# Mutational analysis of a nanobody against a Xenorhabdus protein

The target is a phage integrase N-terminal SAM-like domain-containing protein from Xenorhabdus.

Target sequence: MSRGKNNMLHTAEAHSWEALLEEYFFSHILRPDTEWSYRKVTRGFIRFMGEAASPAQITHRDVLRWRRHLLVEKKQSSHTWNNKVAHLRAIFNFGMAQKLLPHTDNPFNHAVVKKEKKKKKILSQ

Starting nanobody, numbered sequentially along the chain: QVQLVESGGGLVQVGGSLRLSCVVSGSNFSDSGVGWYRQAPGKRREMVADITYDDRTAYAGSVKGRFTISRDNAKKTSYLQMNNVKPEDTGVYYCRLFGLDEYWGQGTQVTVSS

The two are predicted to dock like this:
Amino acid sequence: MSRGKNNMLHTAEAHSWEALLEEYFFSHILRPDTEWSYRKVTRGFIRFMGEAASPAQITHRDVLRWRRHLLVEKKQSSHTWNNKVAHLRAIFNFGMAQKLLPHTDNPFNHAVVKKEKKKKKILSQ
Amino acid sequence: QVQLVESGGGLVQVGGSLRLSCVVSGSNFSDSGVGWYRQAPGKRREMVADITYDDRTAYAGSVKGRFTISRDNAKKTSYLQMNNVKPEDTGVYYCRLFGLDEYWGQGTQVTVSS
């Protein structure tokens, strides 16, 4: 069965997660364990969204729904979540810069959660 | 507990139509995407169609233009309308629920005969 070859002439450059990732890793020299981490994070997001959510169609709302799922339902730490955001934000910044993605604003921007505040030393007089 | 029940399978003639249903219970259906998959004997399970929580759809190339996925959040149900069926559409059709842990139904048999 042939994959949809005839629709690649128009807007197909980043309609595939596989194509986006392969371009990213071709363009970046990463340690093998770093590349594996990026692939694992991306697979997790695809598993959450399903195949109908191509990279070009991802919205900030999709990212916030994933955040709620991971932090509230799966009880992952904010540190783990912020790392996942950083991975996908880097991939999407690359895709936008290379015109592989149509976004004008990265959907992974403003998705991190605040870390615990350091206690300030109280300055008394 | 989440449960998915497929129905609507059966025998259908080549060129005919069939509508499958996947009823979901025990979940927040409106927040989850739904996928339909099929498995023919001796083959691995393959994607047929997906629909997101907000009605974005994708289809396998082999069924595009012939099958339509839809959802009805009030009935917690996804539908797969199969038109102009072909012998290669024969198999067990499964639904799955995205967004939480991966959930599968037990499947419904579709058999296309000439």

All complexes described here are modeled, and the binding outcomes drawn from them are predictions, not measurements.

Round 1. Binder arginine 56, in CDR2, is mutated to threonine. The arginine lies against target Gln57, hydrogen-bonds to its backbone and forms a salt bridge with target Asp62. The variant is predicted to bind far worse than the starting design, which remains the parent. No reliable binding arrangement emerges, probably because threonine lacks arginine's reach and charge.

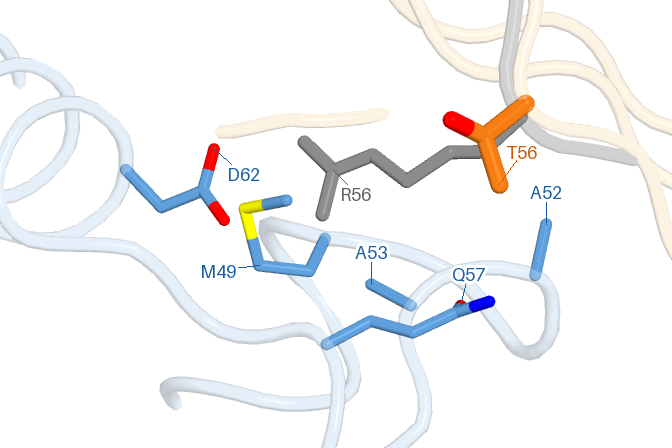
Arginine 56 (gray) to threonine (orange), superimposed on the parent's pose, with target residues including Gln57 and Asp62 in blue. Throughout, dashed lines are the polar contacts of just the one model drawn; the discussion ignores those that don't recur across predictions.

Round 2. In CDR3, phenylalanine 98 is mutated to alanine and aspartate 101 to tyrosine. Phe98 rests on target Gly50, and Asp101 pairs with target Lys74. Predicted affinity falls sharply. The binder shifts, Ala98 only grazes target Arg47 through Gly50, and Tyr101 finds no lasting partner. Either mutation could be responsible, and neither is kept.

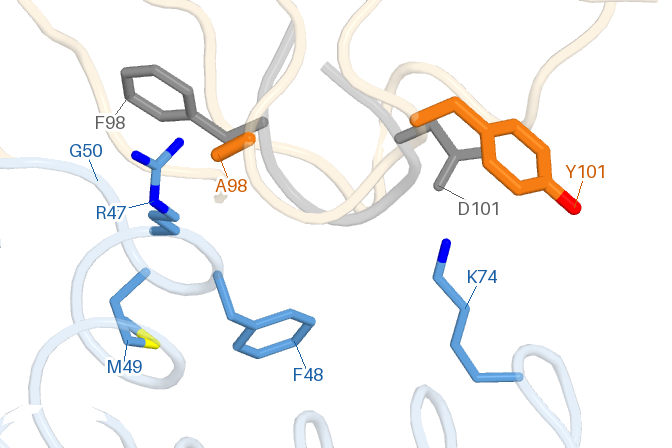
Phenylalanine 98 to alanine and aspartate 101 to tyrosine, with target Gly50 and Lys74.

Round 3. Aspartate 50 to leucine alters a CDR2 residue that sits against target Glu51 and Ala52 and hydrogen-bonds to the Glu51 backbone. The result is a large predicted loss. The binder cannot be placed with confidence, suggesting that this target loop needs a polar partner for its backbone.

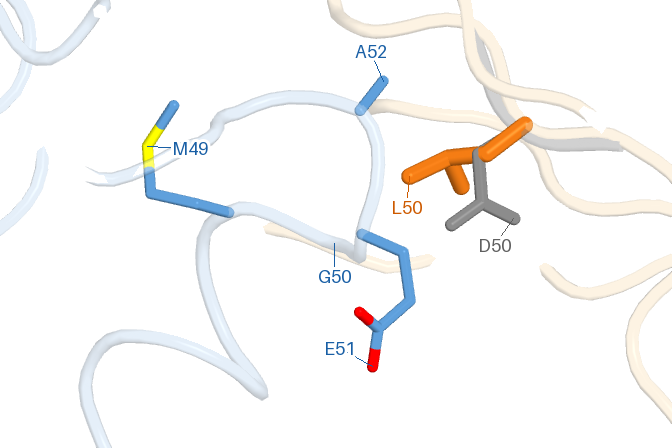
Aspartate 50 to leucine, superimposed on the parent's pose, with target Glu51 and Ala52.

Round 4. In CDR3, glycine 99, whose backbone hydrogen-bonds to target His69, is mutated to arginine. The variant is predicted to bind more tightly and becomes the parent. Arg99 lies against target Phe48 and His69, hydrogen-bonds to the latter and forms a salt bridge with target Glu73, while binder Leu100 gains contact with His69. These added interactions plausibly explain the gain.

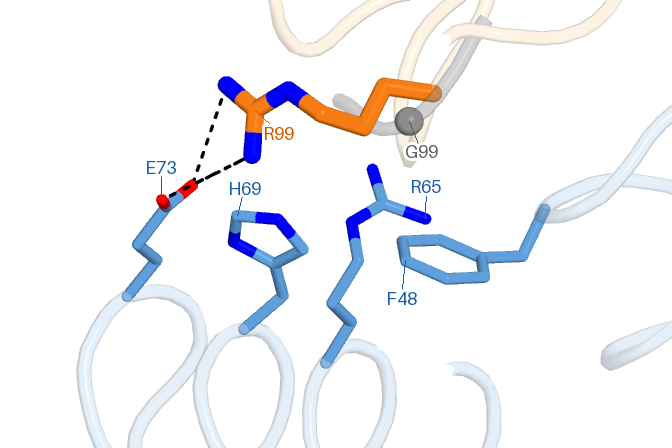
Glycine 99 to arginine, with target Phe48, His69 and Glu73.

Round 5. Binder leucine 100, which touches target Phe48, His69 and Lys74, is mutated to arginine. This is predicted to be harmful. Arg100 makes no stable contact, and the salt bridge from binder Asp101 to Lys74 disappears. CDR2 gains some packing, but binder Arg99 approaches the like-charged target Arg65. Another positive charge may be poorly tolerated beside this basic helix.

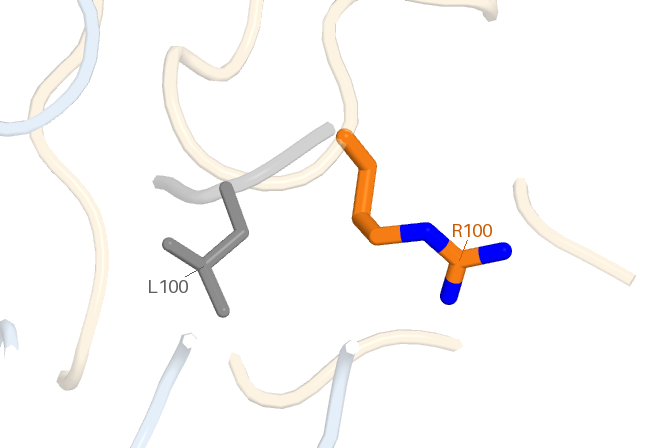
Leucine 100 to arginine, with the parent superimposed on the variant's pose.

Round 6. Binder arginine 56, in contact with target Ala52, Gln57 and Asp62, is mutated to serine. Predicted affinity falls steeply. The complex is poorly defined, as might be expected if a short, neutral side chain cannot replace the link to Asp62.

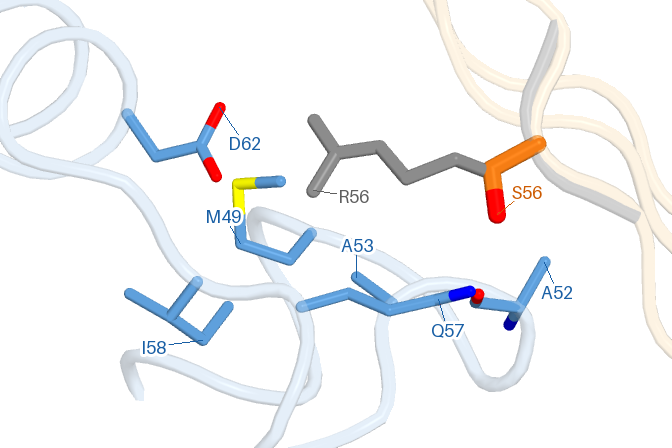
Arginine 56 to serine, superimposed on the parent's pose, with target Ala52, Gln57 and Asp62.

Round 7. Aspartate 31 to tyrosine, in CDR1, accompanies tyrosine 53 to methionine, in CDR2. Asp31 holds target Arg65 through a salt bridge and a backbone hydrogen bond, while Tyr53 leans on Arg65 and hydrogen-bonds to target Asp62. The variant is predicted to bind far more weakly. Its placement is uncertain, and the missing carboxylate, the missing phenol or both may be the cause.

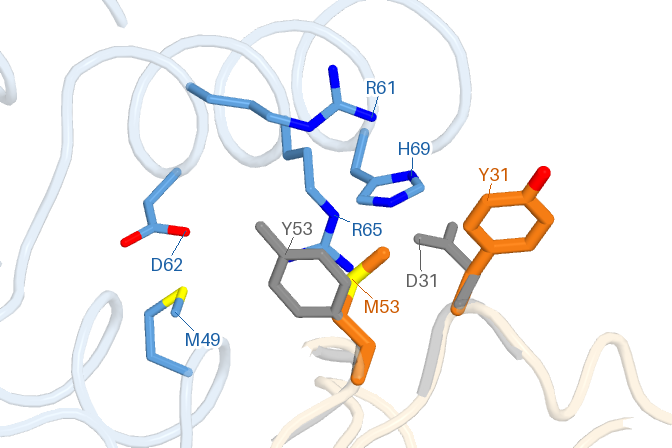
Aspartate 31 to tyrosine and tyrosine 53 to methionine, superimposed on the parent's pose, with target Asp62 and Arg65.

Round 8. Binder aspartate 31 to tyrosine is now combined with threonine 52 to tyrosine. The original residues contact target Arg65 and Ala52, respectively. A large predicted loss follows. No dependable complex is obtained, perhaps because the charge pair is gone or because a bulky ring crowds the target loop.

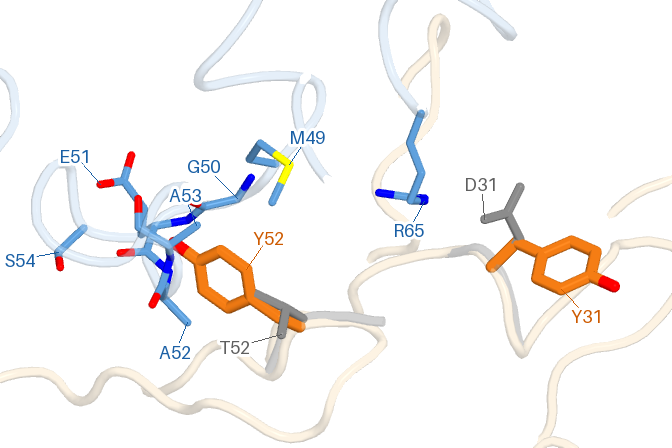
Aspartate 31 to tyrosine and threonine 52 to tyrosine, superimposed on the parent's pose, with target Ala52 and Arg65.

Round 9. Binder arginine 56, the partner of target Ala52, Gln57 and Asp62, is mutated to lysine. This is predicted to be very harmful. The binder has no well-defined position, so positive charge alone seems insufficient. Arginine's broad guanidinium group may be needed to engage Gln57 and Asp62 together.

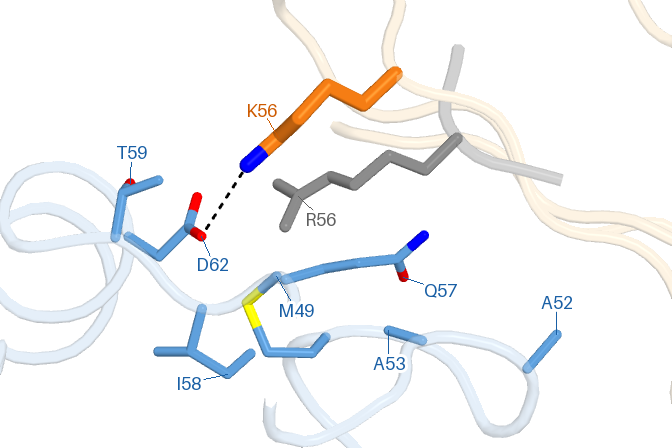
Arginine 56 to lysine, with target Ala52, Gln57 and Asp62.

Round 10. Binder leucine 100, lying against target Phe48, His69 and Lys74, is mutated to glycine. Predicted affinity rises, and Gly100 joins Arg99 in the parent. Gly100 only brushes target Arg47, Phe48 and His69, and Arg99 moves near target Arg65. These contacts do not explain the gain, although glycine's flexibility might relieve strain in CDR3.

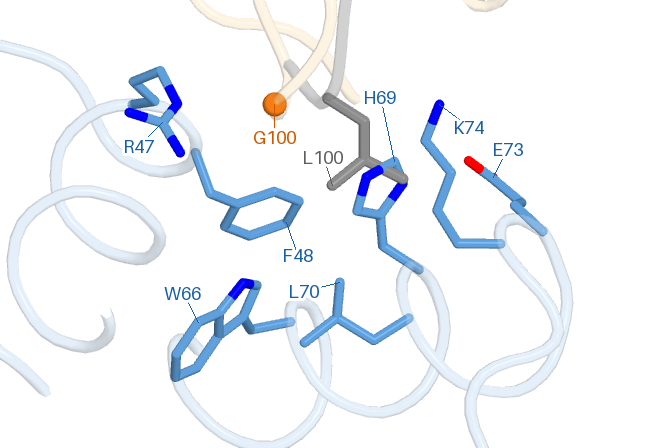
Leucine 100 to glycine, with target Phe48, His69 and Lys74.

Round 11. In CDR2, isoleucine 51 is mutated to leucine and threonine 52 to serine. Ile51 scarcely reaches target Ala52, whereas Thr52 sits against it. The variant is predicted to bind worse. Leu51 has no persistent contact and Ser52 only skims target Met49 and Ala52, though binder Tyr53 gains contact with Met49. Losing threonine's methyl group may loosen the fit, but its effect is not isolated.

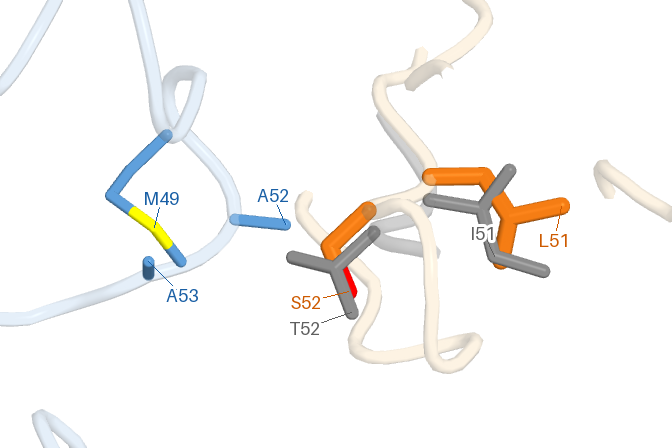
Isoleucine 51 to leucine and threonine 52 to serine, with target Met49, Ala52 and Ala53.

Round 12. Binder arginine 99 is mutated to isoleucine. In this parent it touches target Phe48, pairs with Glu73 and lies near Arg65. The predicted loss is large. Ile99 makes only glancing contact with target His69, and binder Phe98 loses its packing against target Met49. Isoleucine cannot form the salt bridge, and its branching may also constrain the loop.

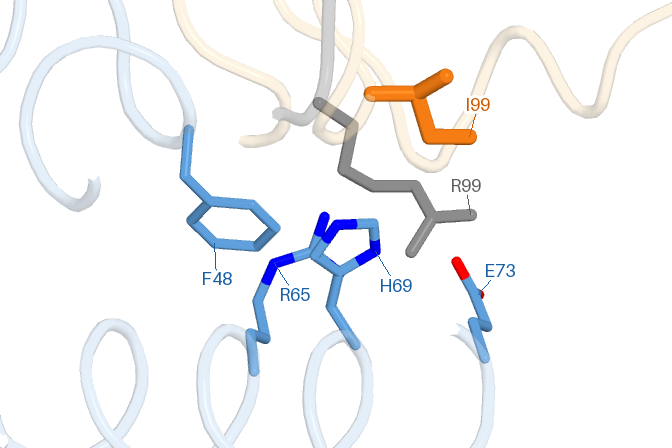
Arginine 99 to isoleucine, with target Phe48, His69 and Glu73.

Round 13. Binder tyrosine 53 to serine is paired with arginine 99 to lysine. Tyr53 engages target Asp62 and Arg65, and Arg99 engages target Phe48 and Glu73. The variant is predicted to bind far worse. No trustworthy pose results. Serine is probably too short to replace tyrosine, but the lysine may contribute too.

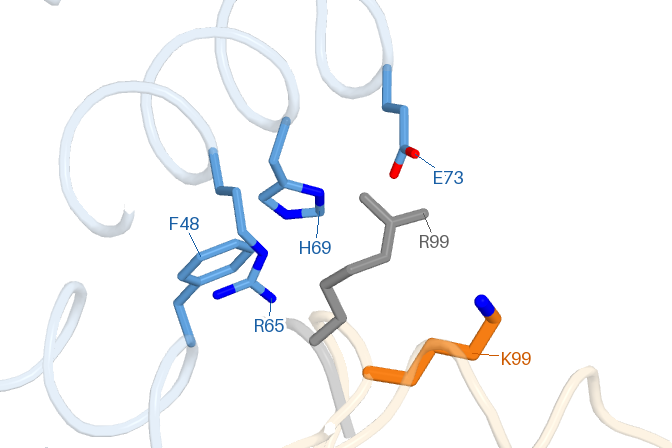
Arginine 99 to lysine, with target Phe48, Arg65 and Glu73.

Round 14. In CDR1, aspartate 31 is mutated to serine and serine 32 to aspartate. Asp31 forms a salt bridge with target Arg65, which Ser32 hardly contacts. Predicted affinity falls markedly. Ser31 keeps the backbone hydrogen bond, but Asp32 does not take over the salt bridge, suggesting that the charge's exact position matters. Elsewhere, binder Arg99 leaves target Phe48 and Arg65, and binder Met47 meets target Glu51.

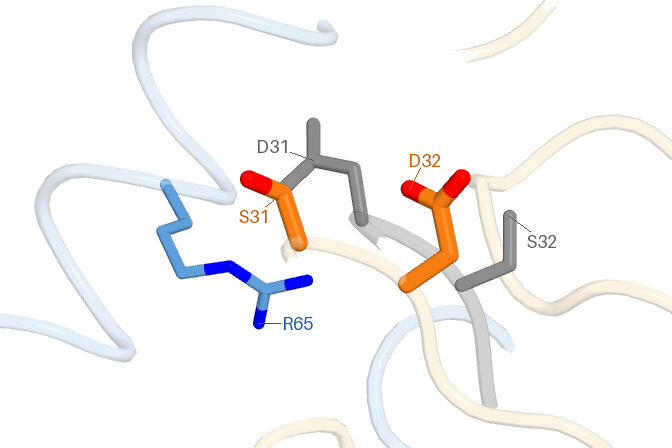
Aspartate 31 to serine and serine 32 to aspartate, with target Arg65.

Round 15. Binder alanine 58, which rests against target Ala52, is mutated to isoleucine. The change is predicted to be harmless but brings no clear gain, and it is not kept. Ile58 touches target Glu51 as well as Ala52, so there appears to be spare room here.

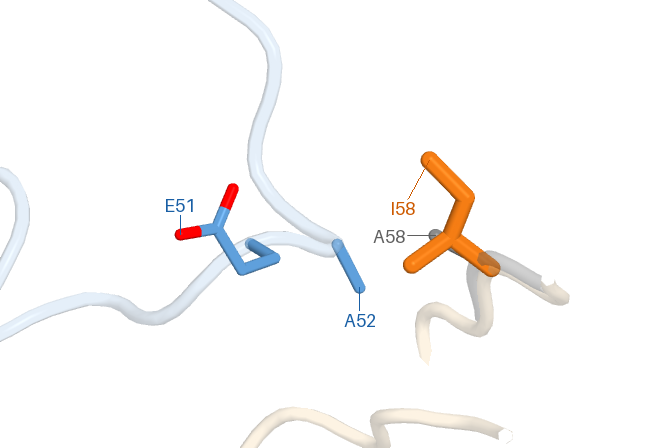
Alanine 58 to isoleucine, with target Glu51 and Ala52.

Round 16. Binder arginine 56 to lysine is repeated in the Gly100 parent, where the arginine still links target Gln57 and Asp62. The variant is predicted to bind much more weakly. Lys56 stays against Gln57 but makes neither the hydrogen bond nor the salt bridge, which probably accounts for the loss.

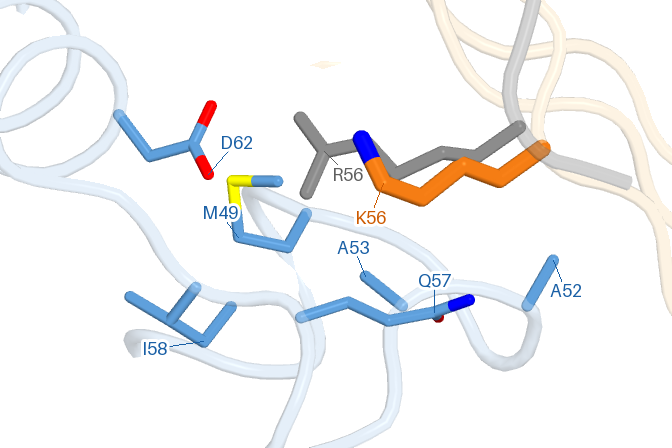
Arginine 56 to lysine, with target Gln57 and Asp62.

Round 17. Binder phenylalanine 98 to serine is combined with arginine 99 to glycine. Phe98 covers target Met49 and Gly50, while Arg99 contacts target Phe48 and Glu73, close to Arg65. The pair is predicted to be helpful and is carried forward. Ser98 touches the target only lightly, but Gly99 forms a backbone-to-backbone hydrogen bond with Phe48. Binder Asp50 gains contact with Gly50 and a hydrogen bond to the target's Ala52 backbone, and binder Met47 meets target Glu51. A slimmer CDR3 may let the binder sit closer, offsetting the lost salt bridge, though neither mutation can be credited alone.

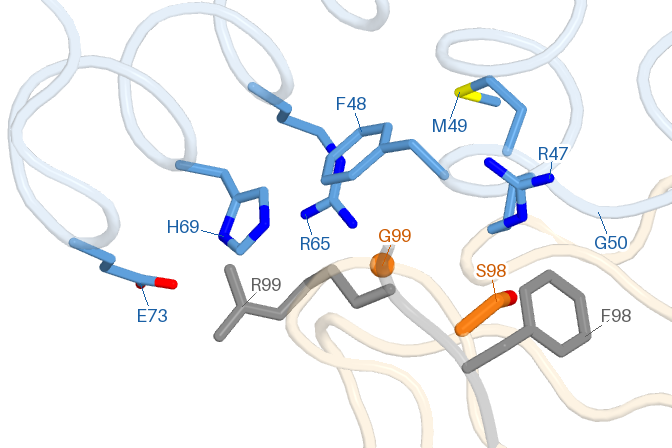
Phenylalanine 98 to serine and arginine 99 to glycine, with target Phe48, Met49, Gly50 and Glu73.

Round 18. Binder tyrosine 53 to lysine accompanies arginine 56 to lysine. Both original residues bond to target Asp62, with Tyr53 also touching target Arg65 and Arg56 target Gln57. Predicted affinity falls greatly. The lysines still touch Arg65 and Gln57, but neither bonds to Asp62, and Lys53 brings like charge beside Arg65. These costs apparently outweigh any relief from binder Asp54 no longer lying near Asp62.

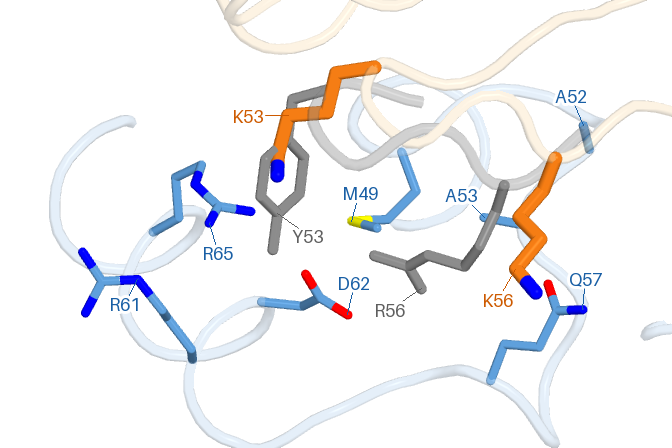
Tyrosine 53 to lysine and arginine 56 to lysine, with target Gln57, Asp62 and Arg65.

The best design comes from round 17 and is predicted to bind far better than the start, with a confidently modeled interface. Because position 99 returns to glycine, its net mutations are phenylalanine 98 to serine and leucine 100 to glycine.

Final sequence: QVQLVESGGGLVQVGGSLRLSCVVSGSNFSDSGVGWYRQAPGKRREMVADITYDDRTAYAGSVKGRFTISRDNAKKTSYLQMNNVKPEDTGVYYCRLSGGDEYWGQGTQVTVSS

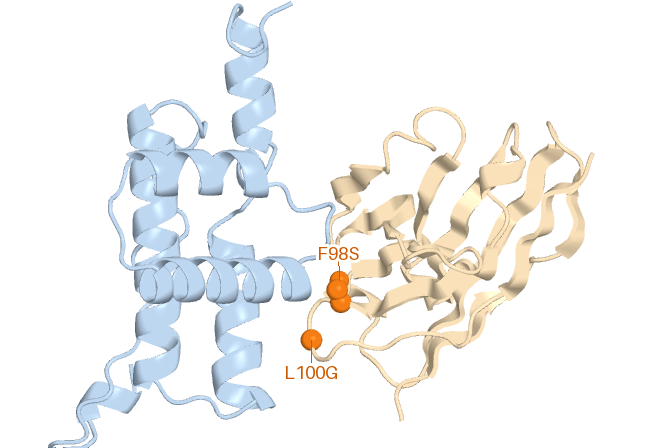
The final complex, with the target pale blue, the binder pale orange and side chains that differ from the start as orange spheres.

The predictions favor a binder with precisely placed polar side chains in CDR1 and CDR2. The clearest cases are Arg56, which spans target Gln57 and Asp62, and Asp50, which bonds to the target backbone at Glu51 and Ala52. Evidence from paired mutations also supports Asp31 opposite target Arg65, Tyr53 against target Asp62 and Arg65, a compact Thr52 against target Ala52, and Asp101 opposite target Lys74. Binder position 58 accepts alanine or isoleucine.

In CDR3, the predictions favor the small residues Ser98, Gly99 and Gly100, with Gly99 and binder Arg96 bonding to the target backbone at Phe48 and Arg47, respectively. Arginine at 99 is a useful alternative alongside Phe98. They disfavor isoleucine at 99, arginine at 100, leucine at 50 and every tested replacement of Arg56, even lysine.